The starting design is a 72-residue minibinder set against a DUF4412 domain-containing protein from an unclassified Salinisphaera. The target sequence may cover just one domain of that protein.

Target sequence: MSGFARCWPALFLVLLGIGSAAADIRVQVRETVNDGEPSHAVHWFGDQRSMRDDGNRYIITRLDLGKIFIVNRLAQQYRVIPLPDRPAEEPPAVSVERTDDVREIEGWPARRYRIGGAAAGDMTIDVWISDEVPVDIAGFRRLMVNLGQRPGSEWMQAYRQIPGFPVLQEVTLTRPELRLHSKSRVMSIEQAEPAADTYDPPEDYEQVP

Starting design: MKKKSSSFRDQMIDVAVEVVRSKISSSSSGSDSSEESEEILEIFKEFYYPSTPGFPRSTEEFVEDVKEELKK

This is the structural model for those sequences.
């Protein structure tokens, strides 16, 4: 007679979780510089905001607030850097070349796009673009284009012309006596609800100049 | 001794420090080392930010960390 409690509340919890589905994306990347030891980072991309976490430091970009937070976990401190919200009067040109190079990268079919023009300076920026990632990338594209309106980031406006998500990005800079080559490879990408404080510096950290 | 894995940013700082120190030690004029350092740091600044998607602009924070590491 006293066994009237059923475990069907779990069904209602699942339905409530569905009602709060996030539009933000989480990306895990594996990165190298000059073919060195790989390191890992997590990126979040949301509406007019992003976060990159690579362990001891993470960077929060709040385009909606016009600010960057640079957070240091080891020191338990953060800095606030203002973003200029006005484009350069004569922004450098951005060019995009859709190449014929197509590969499978970590299971993603991808095509190489080369970003150039004065906005790339002396660098070669190659992005391997997949249109088959299982997330809505519209917010990511808007964020990159909007960030590309700021001085020093104009190459990001290339994403206006690029139909997909960069599953591998390569940057090469070559000078006399110096060659730099970086890779950022997507290992996983998903649509997810970020924790409430993902795009905020920790409340208990000290703000420093 | 086995080193722990370091972040991409830490590795970029280490590469920049090694390049600056290598250039200064090969220079025949030690009194001009500050100008050579600034040229190299500008190259790394231009390379670092496009290499890490989500950095919206050039900031001096990376260069400041490299300079602090060079003092050690």
């Amino acid at each position: 007679m006293s066994g009237f409690a059923r475990c069907w509340p779990a069904l209602f919890l699942v339905l409530l979780g569905i009602g709060s589905a996030a539009a933000d994306i989480r990306v895990q990347v594996r990165e190298t510089v000059n073919d060195g030891e790989p390191s890992h980072a997590v990126h979040w991309f949301g509406d007019q905001r992003s976060m990159r976490d690579d362990g001891n430091r993470y960077i929060i970009t709040r385009l909606d607030l016009g600010k960057i937070f640079i957070v240091n976990r080891l020191a338990q401190q953060y800095r606030v850097i203002p973003l200029p919200d006005r484009p350069a009067e004569e922004p450098p040109a951005v060019s995009v070349e859709r190449t014929d190079d197509v590969r499978e990268i970590e299971g993603w079919p991808a095509r190489r796009y080369r970003i150039g023009g004065a906005a790339a300076g002396d660098m070669t920026i190659d992005v391997w673009i997949s249109d088959e990632v299982p997330v809505d990338i519209a917010g990511f594209r808007r964020l990159m284009v909007n960030l590309g309106q700021r001085p020093g980031s104009e190459w990001m406006q290339a994403y206006r012309q690029i139909p997909g998500f960069p599953v591998l990005q390569e940057v090469t800079l070559t000078r006399p006596e110096l060659r730099l080559h970086s890779k950022s490879r997507v290992m996983s990408i998903e649509q997810a609800e970020p924790a409430a404080d993902t795009y905020d510096p920790p409340e208990d950290y000290e703000q420093v100049p | 001794m086995k080193k722990k894995s370091s972040s991409f940013r830490d590795q970029m700082i280490d590469v920049a420090v090694e390049v600056v120190r290598s250039k200064i030690s090969s220079s025949s004029s030690g009194s001009d080392s500050s100008e050579e350092s600034e040229e190299i740091l500008e190259i790394f600044k231009e390379f670092y930010y496009p290499s890490t998607p989500g950095f919206p602009r050039s900031t001096e924070e990376f260069v400041e960390d490299v300079k602090e590491e060079l003092k050690k």

The binder lies mainly across the target's strands. On its first helix, F8 packs against target E31, T32, V33 and S182, while K23 forms a salt bridge with target E177. On its second helix, I43, F44 and F47 cover a nonpolar patch that includes target L173, L178 and L180. The loop that follows places F55 on target I59 and P56 on target T61 and L147.

All structures and effects on binding described here are computed, and none has been measured. Each trial mutates the parent, meaning the best design so far, and is compared with it.

## Trial 1: S51→N + F55→L

In the parent, S51 on the second helix hydrogen-bonds to target S182, and F55 in the loop rests on target I59. S51→N + F55→L probably impairs binding severely, and the parent is kept. The variant cannot be placed on the target with confidence. A longer polar side chain at 51 or the missing aromatic ring at 55 could be responsible.

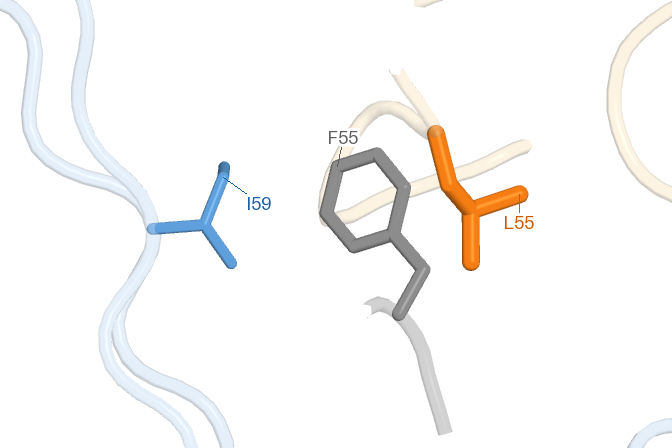
F55→L near target I59, with the variant laid onto the parent's pose; in the close-ups, old side chains are gray, new ones orange and target residues blue. Here and below, any dashes link polar atoms that lie close in one sampled model; the text goes by what most predictions agree on, which may be fewer bonds.

## Trial 2: D10→E + R57→E

D10, on the first helix, has no steady contact, and the binder's loop residue R57 only grazes target I81. It seems from the prediction that this variant binds more strongly than the parent, so it becomes the new parent.

E10 brushes target N56, E57 packs on target I59, and binder F55 gains contact with target H43. An acid may suit a loop lying near the target's R52 and R57, although the two mutations are not tested separately.

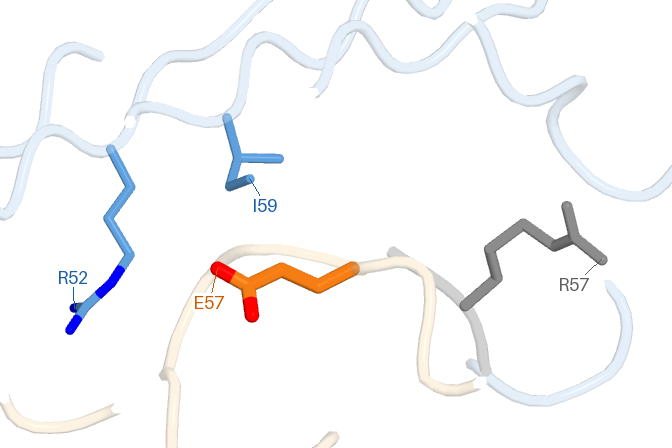
R57→E with target R52 and I59, the old binder laid onto the new pose.

## Trial 3: F55→N + E57→R

F55 now sits against target H43, F45, S50, M51 and R52, and binder E57 lies on target I59. Within the binding loop, F55→N + E57→R is predicted to disfavor binding heavily, and neither mutation is kept.

No reliable bound structure emerges. The starting design holds its pose with arginine at 57, which casts suspicion on replacing the large ring with a small polar amide, though both changes may contribute.

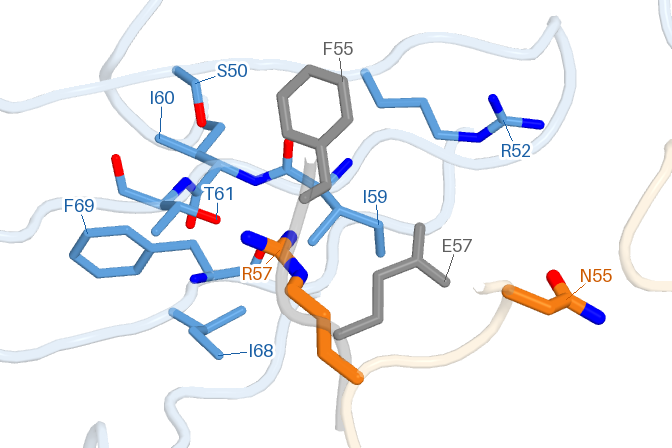
F55→N + E57→R laid onto the parent's pose, with target residues including S50, R52, I59 and T61.

## Trial 4: F47→R

F47, on the second helix, packs against target V171, L173, L180, H181 and S182. F47→R probably weakens binding a great deal, so the parent stands.

The model finds no convincing placement for this variant. Arginine would bring a charge onto a largely nonpolar patch, with target R175 nearby, and is unlikely to replace the packing of a phenyl ring.

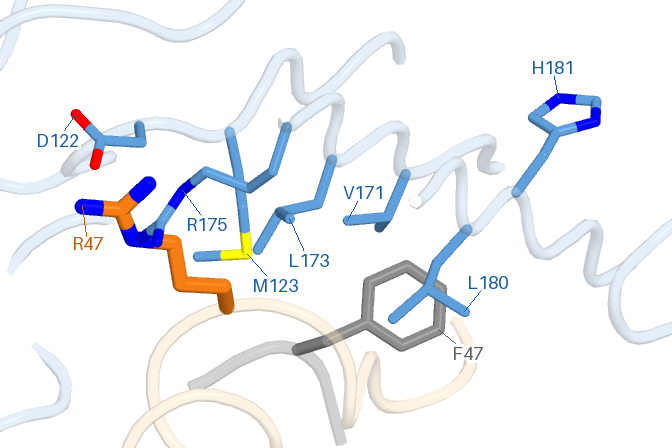
F47→R laid onto the parent's pose, with target residues including V171, L173, R175 and L180.

## Trial 5: R9→E

R9, on the binder's first helix, packs against target R57 despite their shared positive charge. The R9→E variant appears in the prediction to bind far less strongly than the parent and is dropped.

Its pose is too uncertain to read. Charge reversal might be expected to relieve repulsion, so the listed contacts do not explain the loss. Target D54 is also nearby and may favor a positive residue here.

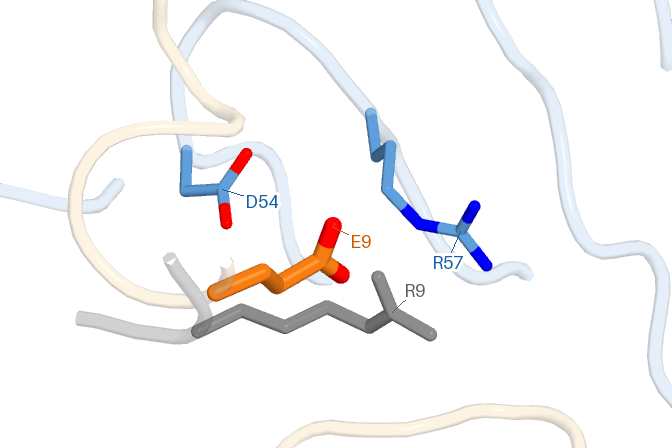
R9→E beside target D54 and R57, with the variant laid onto the parent's pose.

## Trial 6: S51→N + F55→T

These mutations replace the serine that bonds to target S182 and the ring that lies against target H43, F45 and S50 through R52. In the model, S51→N + F55→T strongly disfavors binding, and the parent is unchanged.

The binder shifts. N51 packs on target R52, while T55 finds no steady partner. Binder P53 loses target Q169, and binder P56 loses target L147. Threonine may be too small to hold the loop in place, but its effect cannot be separated from that of N51.

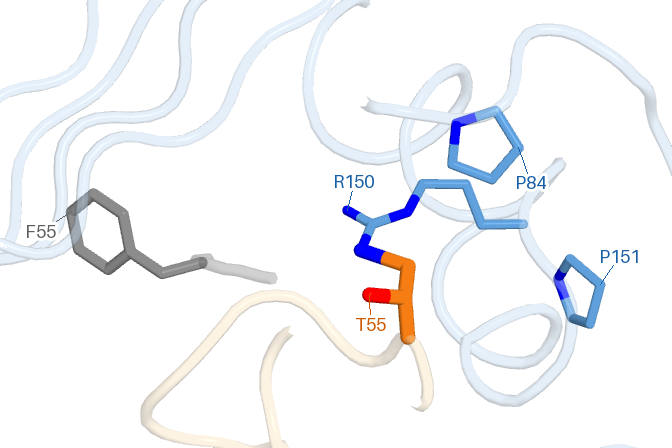
F55→T with target P84, R150 and P151, the old binder laid onto the new pose.

## Trial 7: R9→M + E64→D

Binder R9 lies against target R57, whereas E64 on the third helix has no lasting contact. R9→M + E64→D probably impairs binding sharply and is not carried forward.

There is no dependable pose to inspect. Methionine retains a long side chain but no charge, so the result fits a need for arginine's charged tip, as does R9→E. A contribution from E64→D remains possible.

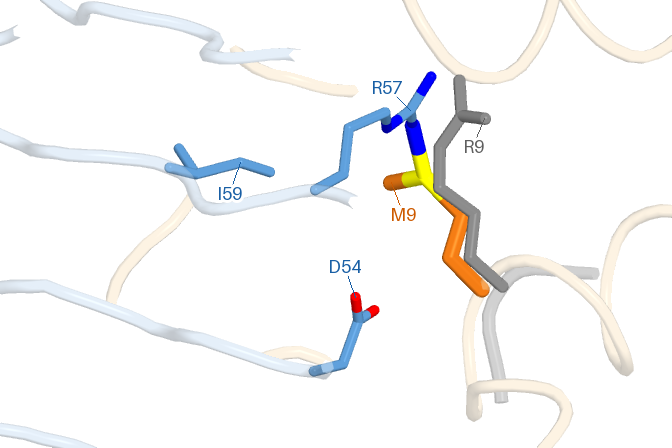
R9→M with target D54, R57 and I59.

## Trial 8: E46→D + S51→D

E46, on the second helix, forms a salt bridge with target R175, packs on target M123 and hydrogen-bonds to the backbone of target D122, close to that residue's like charge. S51 bonds to target S182. The variant is predicted to bind less strongly than the parent, which stays.

The pose moves, leaving D46 only lightly on target M123 and D51 only lightly on target R52. Binder F44 gains target L178, but Y49 loses target S153 and P50 loses target M123. The shorter acid may not reach its former partners, and aspartate, like asparagine, may be a poor substitute for the small hydroxyl at 51.

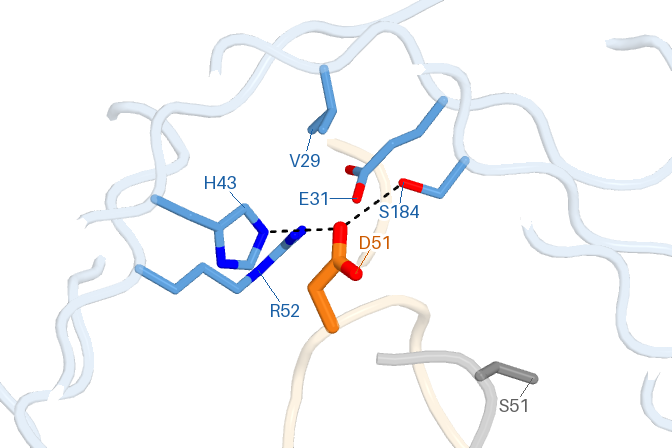
S51→D with target E31, H43, R52 and their neighbors, the old binder laid onto the new pose.

## Trial 9: S58→D + E61→D

The loop residue S58 makes only glancing contact with target I70 and I81. E61, on the third helix, packs on target R79 and forms a salt bridge with it. S58→D + E61→D at this edge of the interface favors binding in the prediction, and the variant becomes the parent.

Both aspartates pair with target R79, and D58 also packs on target I81. Elsewhere, binder Y49 gains target M156, T52 gains target R52, and P53 gains target W155. The added salt bridge is a plausible cause, though neither mutation is isolated.

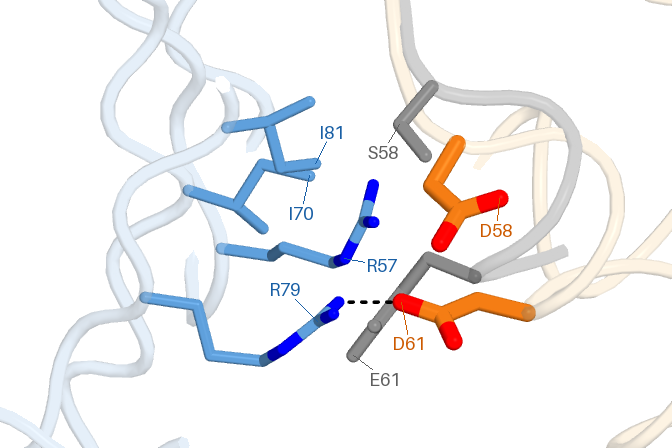
S58→D + E61→D with target R57, I70, R79 and I81.

## Trial 10: E57→K

In this parent, binder E57 forms a salt bridge with target R57. E57→K probably impairs binding greatly, and glutamate is retained.

The binder adopts a different pose, with K57 against target G121 and its backbone bonded to that of target D122. Lysine likely turns attraction to the target's arginine into repulsion. This agrees with the gain seen when glutamate replaces the binder's original arginine in trial 2.

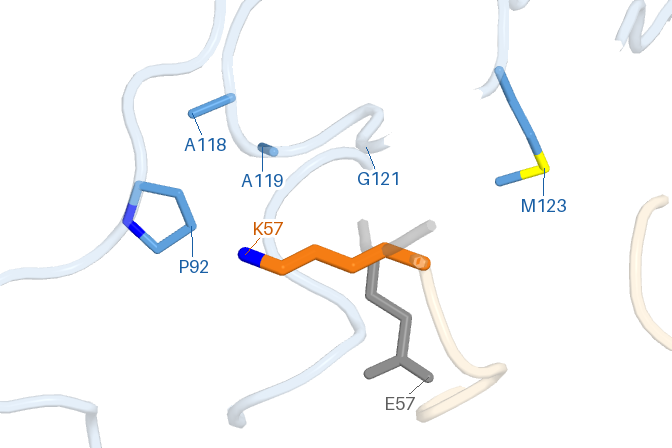
E57→K with target residues including A119, G121 and M123, the old binder laid onto the new pose.

## Trial 11: F55→R

F55 is seated among target H43, F45, S50, M51, R52 and I59. The model suggests that the F55→R variant binds much less strongly than the parent, so it is set aside.

No trustworthy complex is predicted. Arginine is large, but it lacks the aromatic ring and would put a positive charge beside target R52. This single mutation supports the inference that losing phenylalanine also matters in the leucine, asparagine and threonine variants.

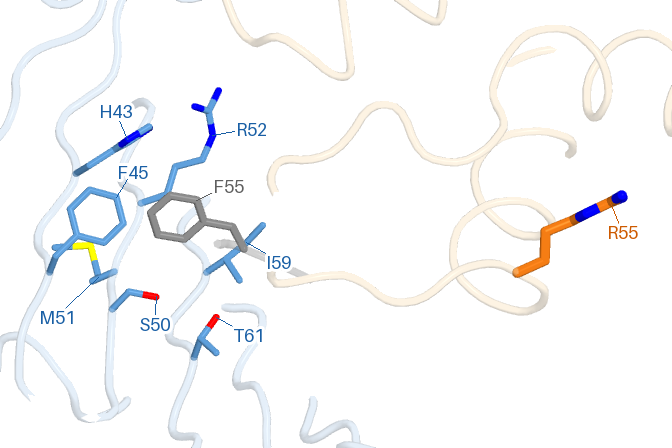
F55→R laid onto the parent's pose, with target residues including H43, F45, R52 and I59.

## Trial 12: P50→A

P50, on the second helix, packs on target M123, W155 and V171, and its backbone hydrogen-bonds to target Q169. P50→A within this binding region is computed to favor binding and is adopted into the parent.

A50 keeps the contact with M123 and the bond to Q169 but gives up W155 and V171. Binder E46 loses both its salt bridge with target R175 and its unfavorable closeness to target D122. The contacts do not clearly account for the gain. Alanine may simply suit the helix better than proline, whose ring restricts the backbone.

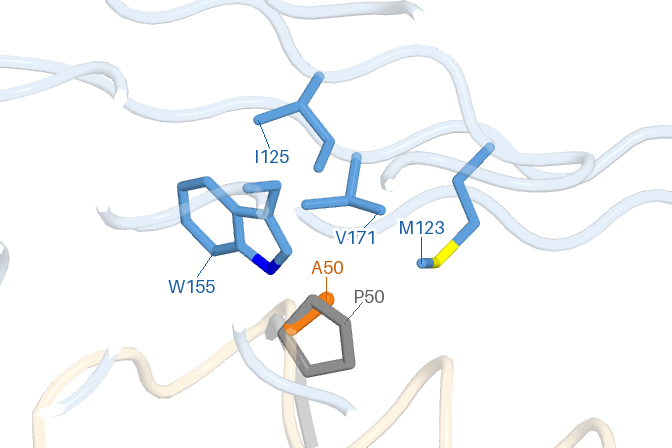
P50→A with target M123, I125, W155 and V171.

## Trial 13: S6→Q + G54→T

S6, in the loop before the first helix, skims target S39. G54, in the binding loop, makes a backbone hydrogen bond to target S50. S6→Q + G54→T probably makes little difference to binding, and the parent remains.

Q6 still only skims S39, while T54 loses the backbone bond and brushes target S153. Binder F55 gains target I68, L83 and L147, as P53 loses target M144, W155 and Q169. These gains and losses may roughly cancel.

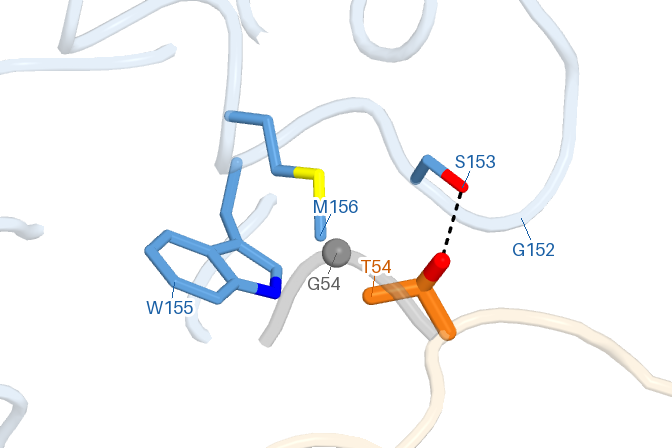
G54→T with target G152, S153, W155 and M156, the old binder laid onto the new pose.

## Trial 14: Q11→H + K23→R

On the first helix, Q11 hydrogen-bonds to the backbone of target E37, and K23 pairs with target E177. It seems from the model that this variant binds about as strongly as the parent, which is retained.

H11 preserves the bond and adds packing on E37. R23 preserves the salt bridge and bonds to the backbone of target P176. Binder E10 gains a hydrogen bond to target N56, while T52 loses target R52. Both replacements appear to do much the same job as the originals.

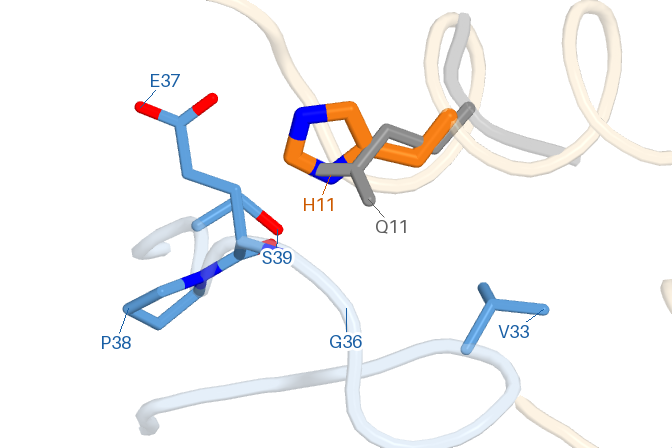
Q11→H with target V33, G36, E37, P38 and S39.

## Trial 15: Q11→K + E39→S

Q11 bonds to the backbone of target E37, and binder E39 on the second helix has only a faint contact with target R175. Q11→K + E39→S has a roughly neutral predicted influence on binding and is not taken up.

K11 packs on target E37 and S39 without the hydrogen bond, the binder's new S39 has no steady contact, and T52 again loses target R52. Neither original side chain seems essential.

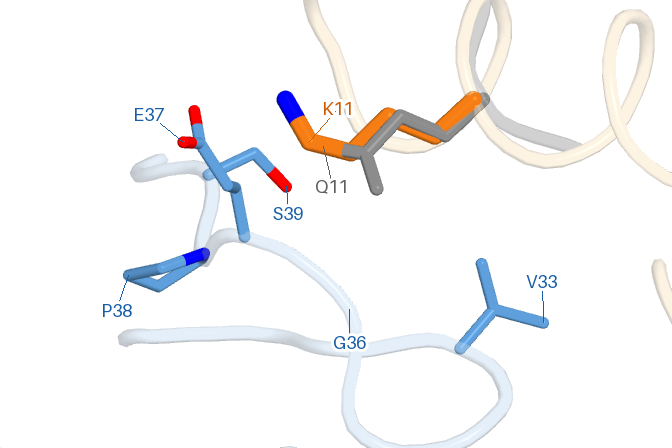
Q11→K with target V33, G36, E37, P38 and S39.

## What the target wants

The best design is the one from trial 12, carrying D10→E + P50→A + R57→E + S58→D + E61→D. It is predicted to bind far better than the starting design, with a confidently modelled interface.

Final design: MKKKSSSFREQMIDVAVEVVRSKISSSSSGSDSSEESEEILEIFKEFYYASTPGFPEDTEDFVEDVKEELKK

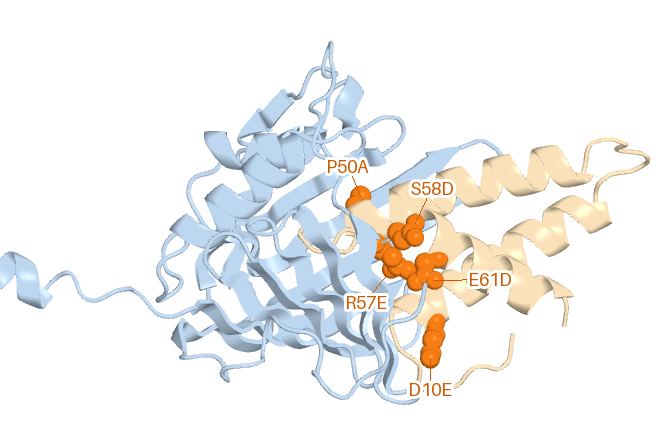
The whole final complex, with the target in pale blue, the binder in pale orange and side chains that differ from the start as orange spheres.

The predictions favor phenylalanine at two binder positions: F47 on the patch around target V171, L173 and L180, and F55 against target H43, F45 and R52. Arginine at either is heavily disfavored, and every variant with a smaller residue at 55 also fares badly. Binder F8, M12, V19, I43, F44, P53 and P56 supply further nonpolar packing, though none is mutated here.

The predictions also favor acids facing the target's arginines, with binder E57 at target R57 and binder D58 and D61 at target R79. A positive charge at binder position 57 is best avoided. Binder R9, however, is worth keeping despite its like-charged neighbor.

On the second helix, alanine is preferred to proline at 50. Serine is the safer choice at 51, where it bonds to target S182, although it is only ever changed alongside another residue. Binder positions 6, 11, 23, 39 and 54 tolerate the polar replacements tried, with no clear predicted gain.